Student: Which surface of the target does this minibinder cover?

Tutor: The target is a PAS domain-containing protein from an unclassified Bradyrhizobium. The binder lays its first helix against a target helix and pairs its fourth strand with a neighbouring target strand. Every structure and effect we discuss is computed, not measured.

Student: Here is the target: MPPKMMGPKIMLCRNPLPLPDHLDDRLQAAVALWQGLKRAENSMPFADDLAQSAVGRLHKAFLLKVFTKPERFRFEFASAGLPEAVIGKFADETTPDAAFGYLRAQASATVEAGEPTLLRLTETSSRELSRLLLPLWENGEVALLLGVVQG

And the starting binder, our first incumbent: MSLAEYLAREELEDNGYADRVENVRLVEEEDGTLTYAAPPKDDESSKPLTVKIYATEEEGKLDLKNIEIE

Should the binder mutations E10Q+G60N+D63E go into affinity maturation?

Tutor: Yes, predicted binding improves, making this the incumbent. Binder Gly60 only grazes the target, whereas Asn60 hydrogen-bonds to target Glu115, rests on Thr117 and pairs backbones with Leu118. Binder Gln10 keeps its packing but loses backbone hydrogen bonds to target Tyr102 and Arg104, and binder Glu63 gives up the bond to target Thr122. The binder also shifts off target Leu12. Asn60 plausibly helps, though its effect isn't isolated.

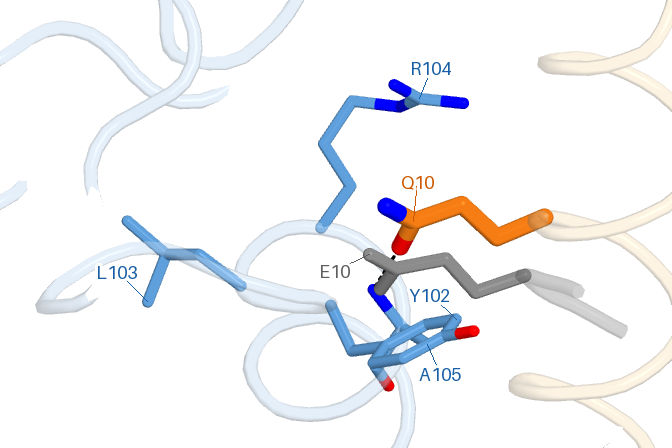
E10Q beside target Tyr102, Arg104 and Ala105, with the old side chain gray, the new one orange and target residues blue. Only one of the repeated predictions is pictured each time, with dashes for its possible hydrogen bonds; the text counts only contacts that most of the models share.

Student: Up, down or flat for N60V?

Tutor: Sharply down in the prediction. Valine's side chain cannot hydrogen-bond to target Glu115, and the loop moves to target Ile10, Met11 and Leu12. The binder strand loses its pairing with target Arg120, suggesting that asparagine helps hold it in place.

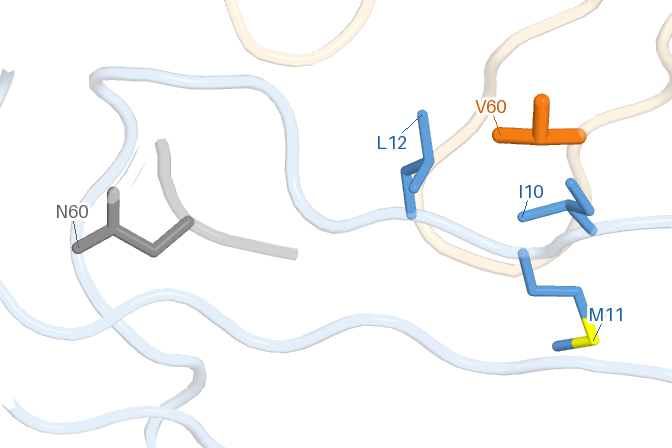
N60V near target Ile10, Met11 and Leu12, with the old binder laid onto the new pose.

Student: Which way does binding move with E11D+A55R+N66V?

Tutor: Steeply downward, as modelled. Binder Asp11 still hydrogen-bonds to target Tyr102 but no longer packs against it. Binder Val66 picks up target Lys4, while position 55 stays out of contact. The strand pairing with target Arg120 breaks again, though no single mutation can be blamed.

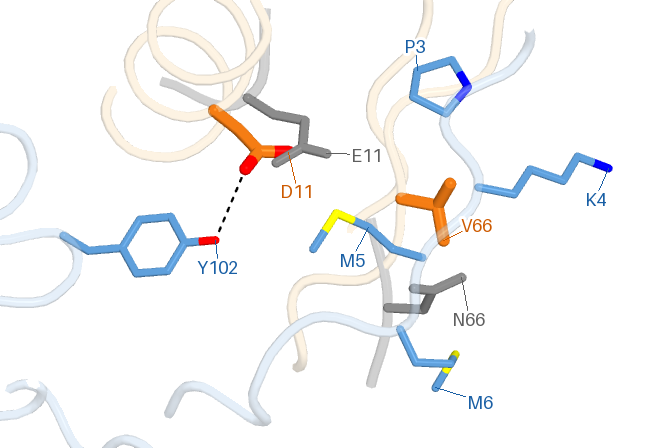
N66V and E11D with target Lys4 and Tyr102, the old binder laid onto the new pose.

Student: Is K61R worth carrying forward?

Tutor: Yes, it is predicted to boost binding and becomes the incumbent. Binder Lys61 hardly reaches target Leu118, but arginine settles against it as the pose adjusts. The charge is unchanged, so the longer, flat-ended side chain probably helps through packing.

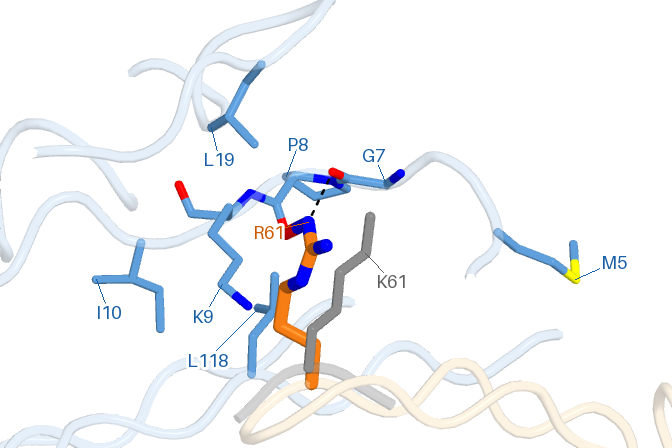
K61R with target Leu118, Leu19 and Ile10.

Student: Up, down or flat for Y6H+S46K+N60G?

Tutor: Down, by prediction. Binder His6 keeps tyrosine's hydrogen bond to target Glu112 but stops packing against that residue. Binder Gly60 surrenders the contacts with target Glu115, Thr117 and Leu118, and position 46 makes no lasting contact either way. The loss at 6 or at 60 could matter.

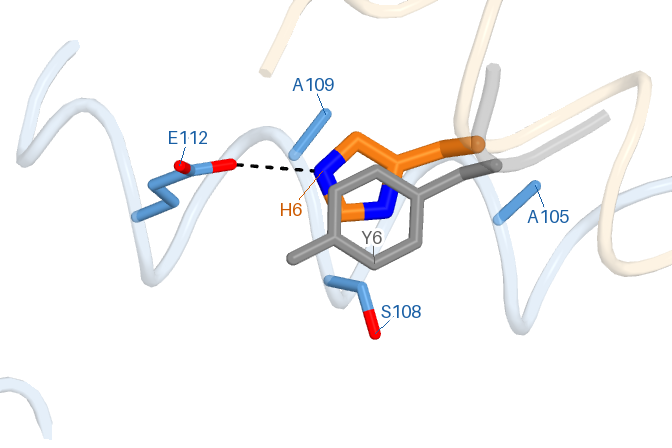
Y6H beside target Ala105, Ser108, Ala109 and Glu112.

Student: In which direction does Q10E+L62I+E63D take binding?

Tutor: Neither; predicted binding is about the same, so the incumbent stays. Binder Glu10 adds a salt bridge to target Arg104, while binder Ile62 and Asp63 preserve their predecessors' contacts. Perhaps the bridge adds little because binder Glu13 and Asp14 already serve that arginine.

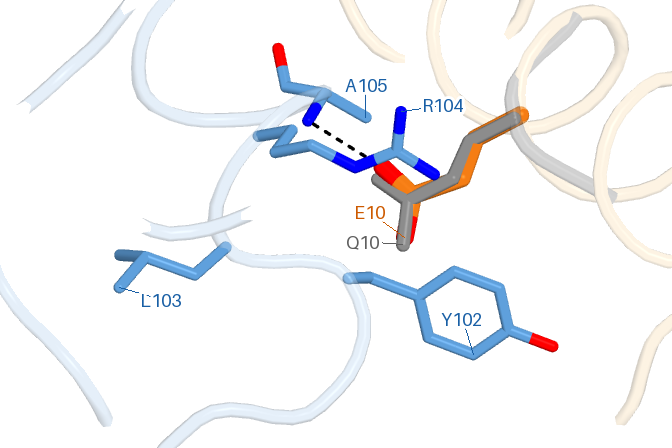
Q10E beside target Tyr102, Arg104 and Ala105.

Student: Should L3M+L7I+K65H+I67V go into maturation?

Tutor: Yes, modelled binding improves, and this is the new incumbent. Binder Met3 keeps leucine's contacts with target Gln106 and Ala109 and also reaches Thr117 and Leu119. Binder Ile7 and Val67 still lean on target Tyr102, and binder His65, like lysine, only brushes target Thr122. A flexible methionine spanning the target's helix and strand is a likely explanation, but the mutations arrive together.

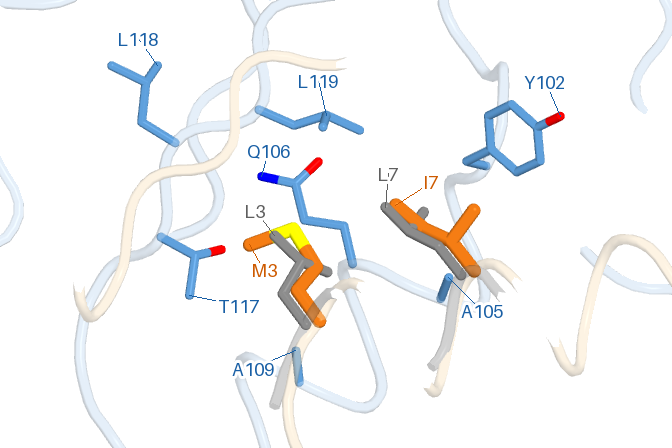
L3M and L7I with target Tyr102, Ala105, Gln106, Ala109, Thr117 and Leu119.

Student: Is Y6R up, down or flat?

Tutor: Predicted down. Binder Arg6 gains a salt bridge to target Glu112 and a hydrogen bond to Ser108. However, tyrosine's packing on target Glu112 disappears, and binder Ile7 loses target Ala105. The ring's fit seems worth more than a complementary charge.

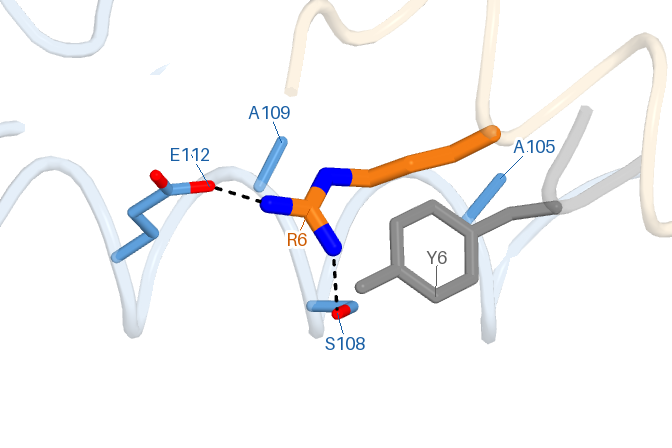
Y6R beside target Ala105, Ser108, Ala109 and Glu112.

Student: Which direction for M3W+I7M+E11F+N60Y?

Tutor: Far downward in the model, with a different pose. Binder Trp3 trades target Gln106, Thr117 and Leu119 for Leu12 and Arg14, and binder Met7 loses target Ala105. Binder Phe11 packs on target Tyr102 without the old hydrogen bond, while binder Tyr60 pairs with target Ile10 instead of Leu118. The added bulk may not fit the original arrangement.

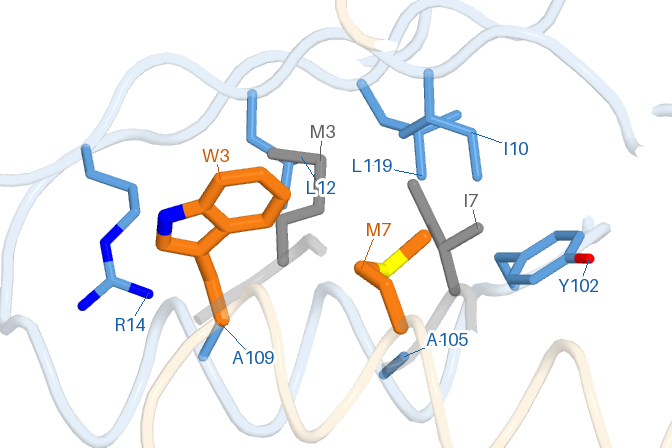
M3W and I7M with target Leu12, Arg14, Tyr102 and Ala109, the old binder laid onto the new pose.

Student: Would you carry E11Y+E59F+L62Y forward?

Tutor: No, it is expected to undermine binding badly. Binder Tyr11 replaces a hydrogen bond to target Tyr102 with packing, and binder Phe59 removes a like charge near target Glu115 without making contact. Binder Tyr62 keeps leucine's contacts, but binder Met3 loses target Leu119. Crowding there is possible, though unproven.

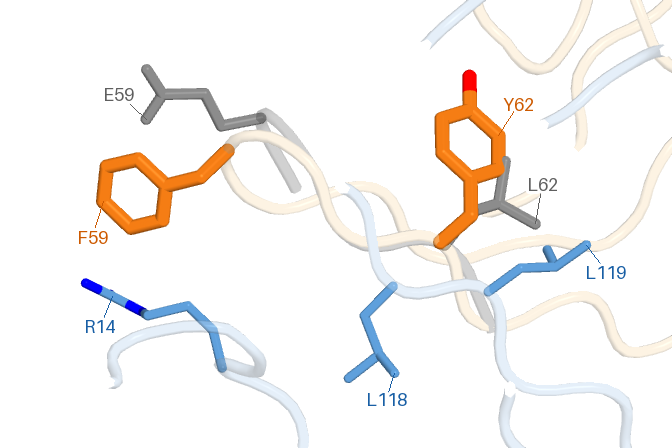
L62Y and E59F with target Arg14, Leu118 and Leu119.

Student: Up, down or flat for Y6I+I7V+E59D?

Tutor: Down by a lot, as predicted. Binder Ile6 loses target Ser108 and Glu112, and binder Val7 loses target Ala105. Binder Asp59 is clear of target Glu115, but neighbouring binder Asn60 loses target Thr117 and Leu118. Smaller helix side chains may leave the interface underfilled.

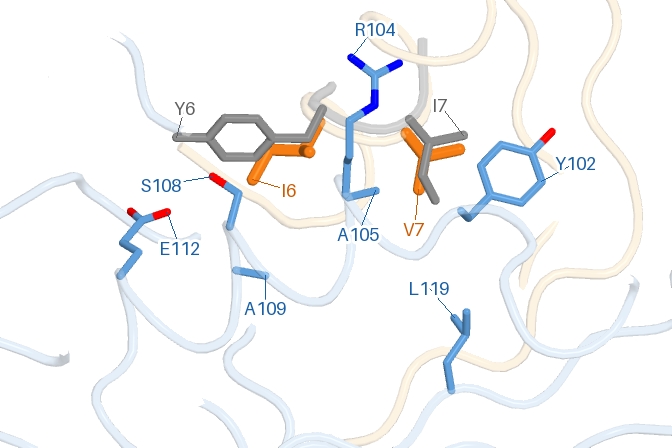
Y6I and I7V with target Tyr102, Ala105, Ser108, Ala109 and Glu112.

Student: How does binding move with Y6R+E30K+T56I?

Tutor: Downward in the prediction. Binder Arg6 again bridges to target Glu112, with the same packing losses. Binder positions 30 and 56 make no lasting contact before or after, so arginine probably accounts for the decline, as it does alone.

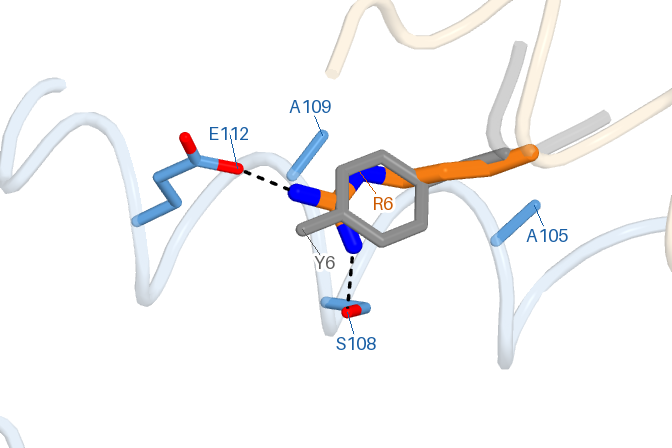
Y6R with target Ala105, Ser108, Ala109 and Glu112.

Student: Should T56I alone go into maturation?

Tutor: It's optional, since predicted binding is essentially unaffected, and the incumbent stays. Neither side chain, on the binder's third strand, holds on to the target.

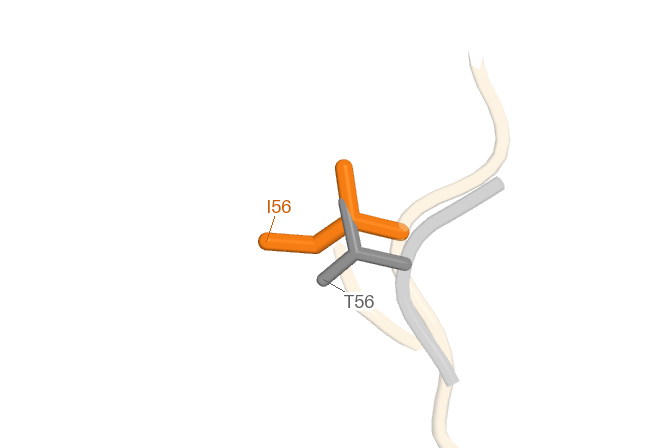
T56I, with no target residue close enough to draw.

Student: Up, down or flat for M1S+R61K+L62H+V67I?

Tutor: Heavily down, as computed. Binder Ser1 keeps the backbone bond to target Glu112, and binder Ile67 stays on target Tyr102. But binder Lys61 moves from target Leu118 to Met11, and binder His62 abandons target Leu118 through Arg120 to pair with Leu12. Binder Asn60 loses its partners too. Polar histidine may suit target Leu119 poorly, though it isn't tested alone.

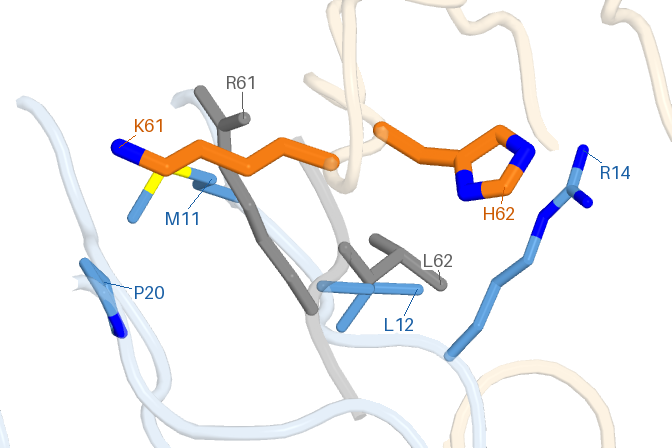
L62H and R61K near target Met11, Leu12 and Arg14, with the old binder laid onto the new pose.

Student: What direction does L64I take?

Tutor: Strongly downward for predicted binding. Binder Ile64 keeps the backbone bonds to target Arg120 and Thr122 and the packing on Leu121, but touches Leu119 instead of Tyr102. Isoleucine branches closer to the backbone than leucine, so shape seems to matter here beyond hydrophobicity.

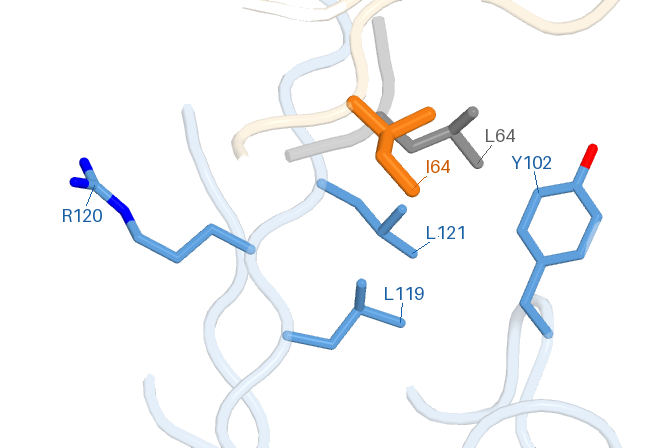
L64I with target Tyr102, Leu119, Arg120 and Leu121.

Student: Should N60W+R61Y+E63D+L64Y go forward?

Tutor: No, modelled binding falls a long way. Binder Trp60 still pairs with target Leu118 but exchanges Glu115 and Thr117 for Pro18. Binder Tyr61, Asp63 and Tyr64 keep their packing partners, with the pose shifted. Losing asparagine's contacts may contribute, but the surviving contacts say little about the other mutations.

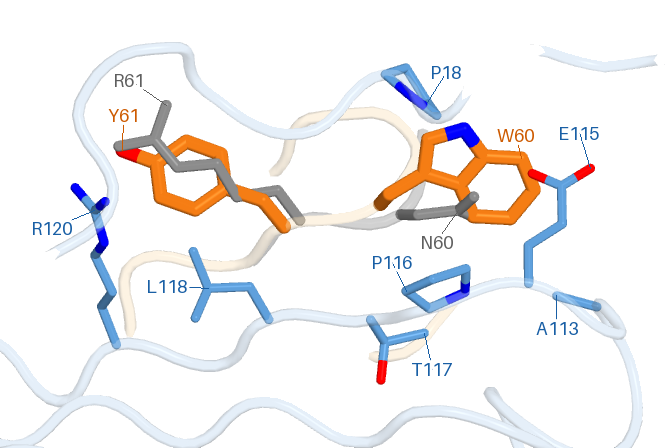
N60W and R61Y with target Pro18, Glu115, Thr117, Leu118 and Arg120.

Student: Is Y6D up, down or flat?

Tutor: Far down, by prediction. Binder Asp6 bonds to the backbone of target Ala109, but of tyrosine's packing only target Ala105 remains. It also puts a negative charge beside target Glu112, so repulsion probably compounds the poor fit.

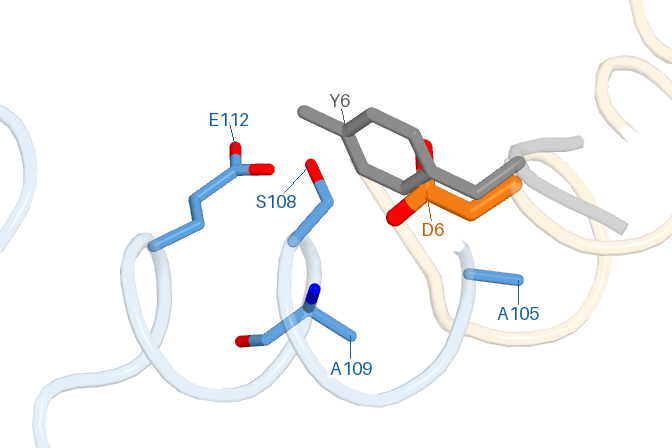
Y6D beside target Ala105, Ser108, Ala109 and Glu112.

Student: Which design comes out best overall?

Tutor: The one that accumulates E10Q+G60N+D63E, K61R and L3M+L7I+K65H+I67V. Its predicted binding is far better than the starting binder's, with a confidently modelled interface.

Its sequence is: MSMAEYIARQELEDNGYADRVENVRLVEEEDGTLTYAAPPKDDESSKPLTVKIYATEEENRLELHNVEIE

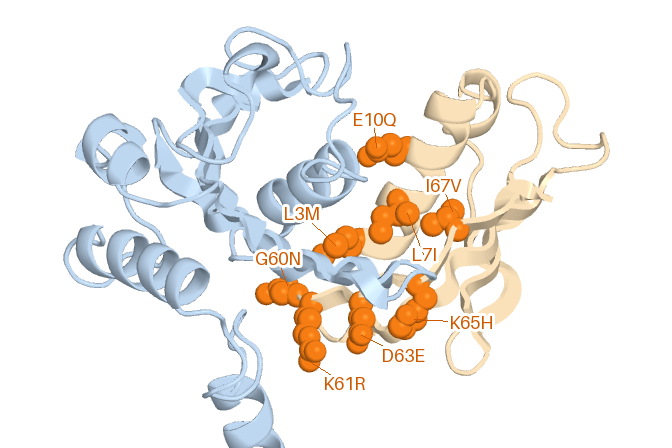
The final complex, with the target pale blue, the binder pale orange and side chains that differ from the start as orange spheres.

Student: So what does this target want from a binder?

Tutor: On the binder's helix, the predictions favor tyrosine at 6, both packing and hydrogen-bonding against target Glu112. The best design also has a long, flexible hydrophobic residue at 3 reaching target Leu119, an aliphatic one at 7 covering target Tyr102 and Ala105, and acids at 13 and 14 facing target Arg104.

Along the loop and strand, they favor backbone pairing with target Leu118, Arg120 and Thr122. That goes with binder Asn60 bonding to target Glu115, binder Arg61 on target Leu118, leucine or perhaps isoleucine at 62, and leucine at 64 against target Tyr102 and Leu121.

They disfavor a charged residue at 6, valine at 60 and isoleucine at 64. Combinations that add several aromatic rings also fare poorly, as do variants that draw the binder's strand toward target Ile10 through Leu12.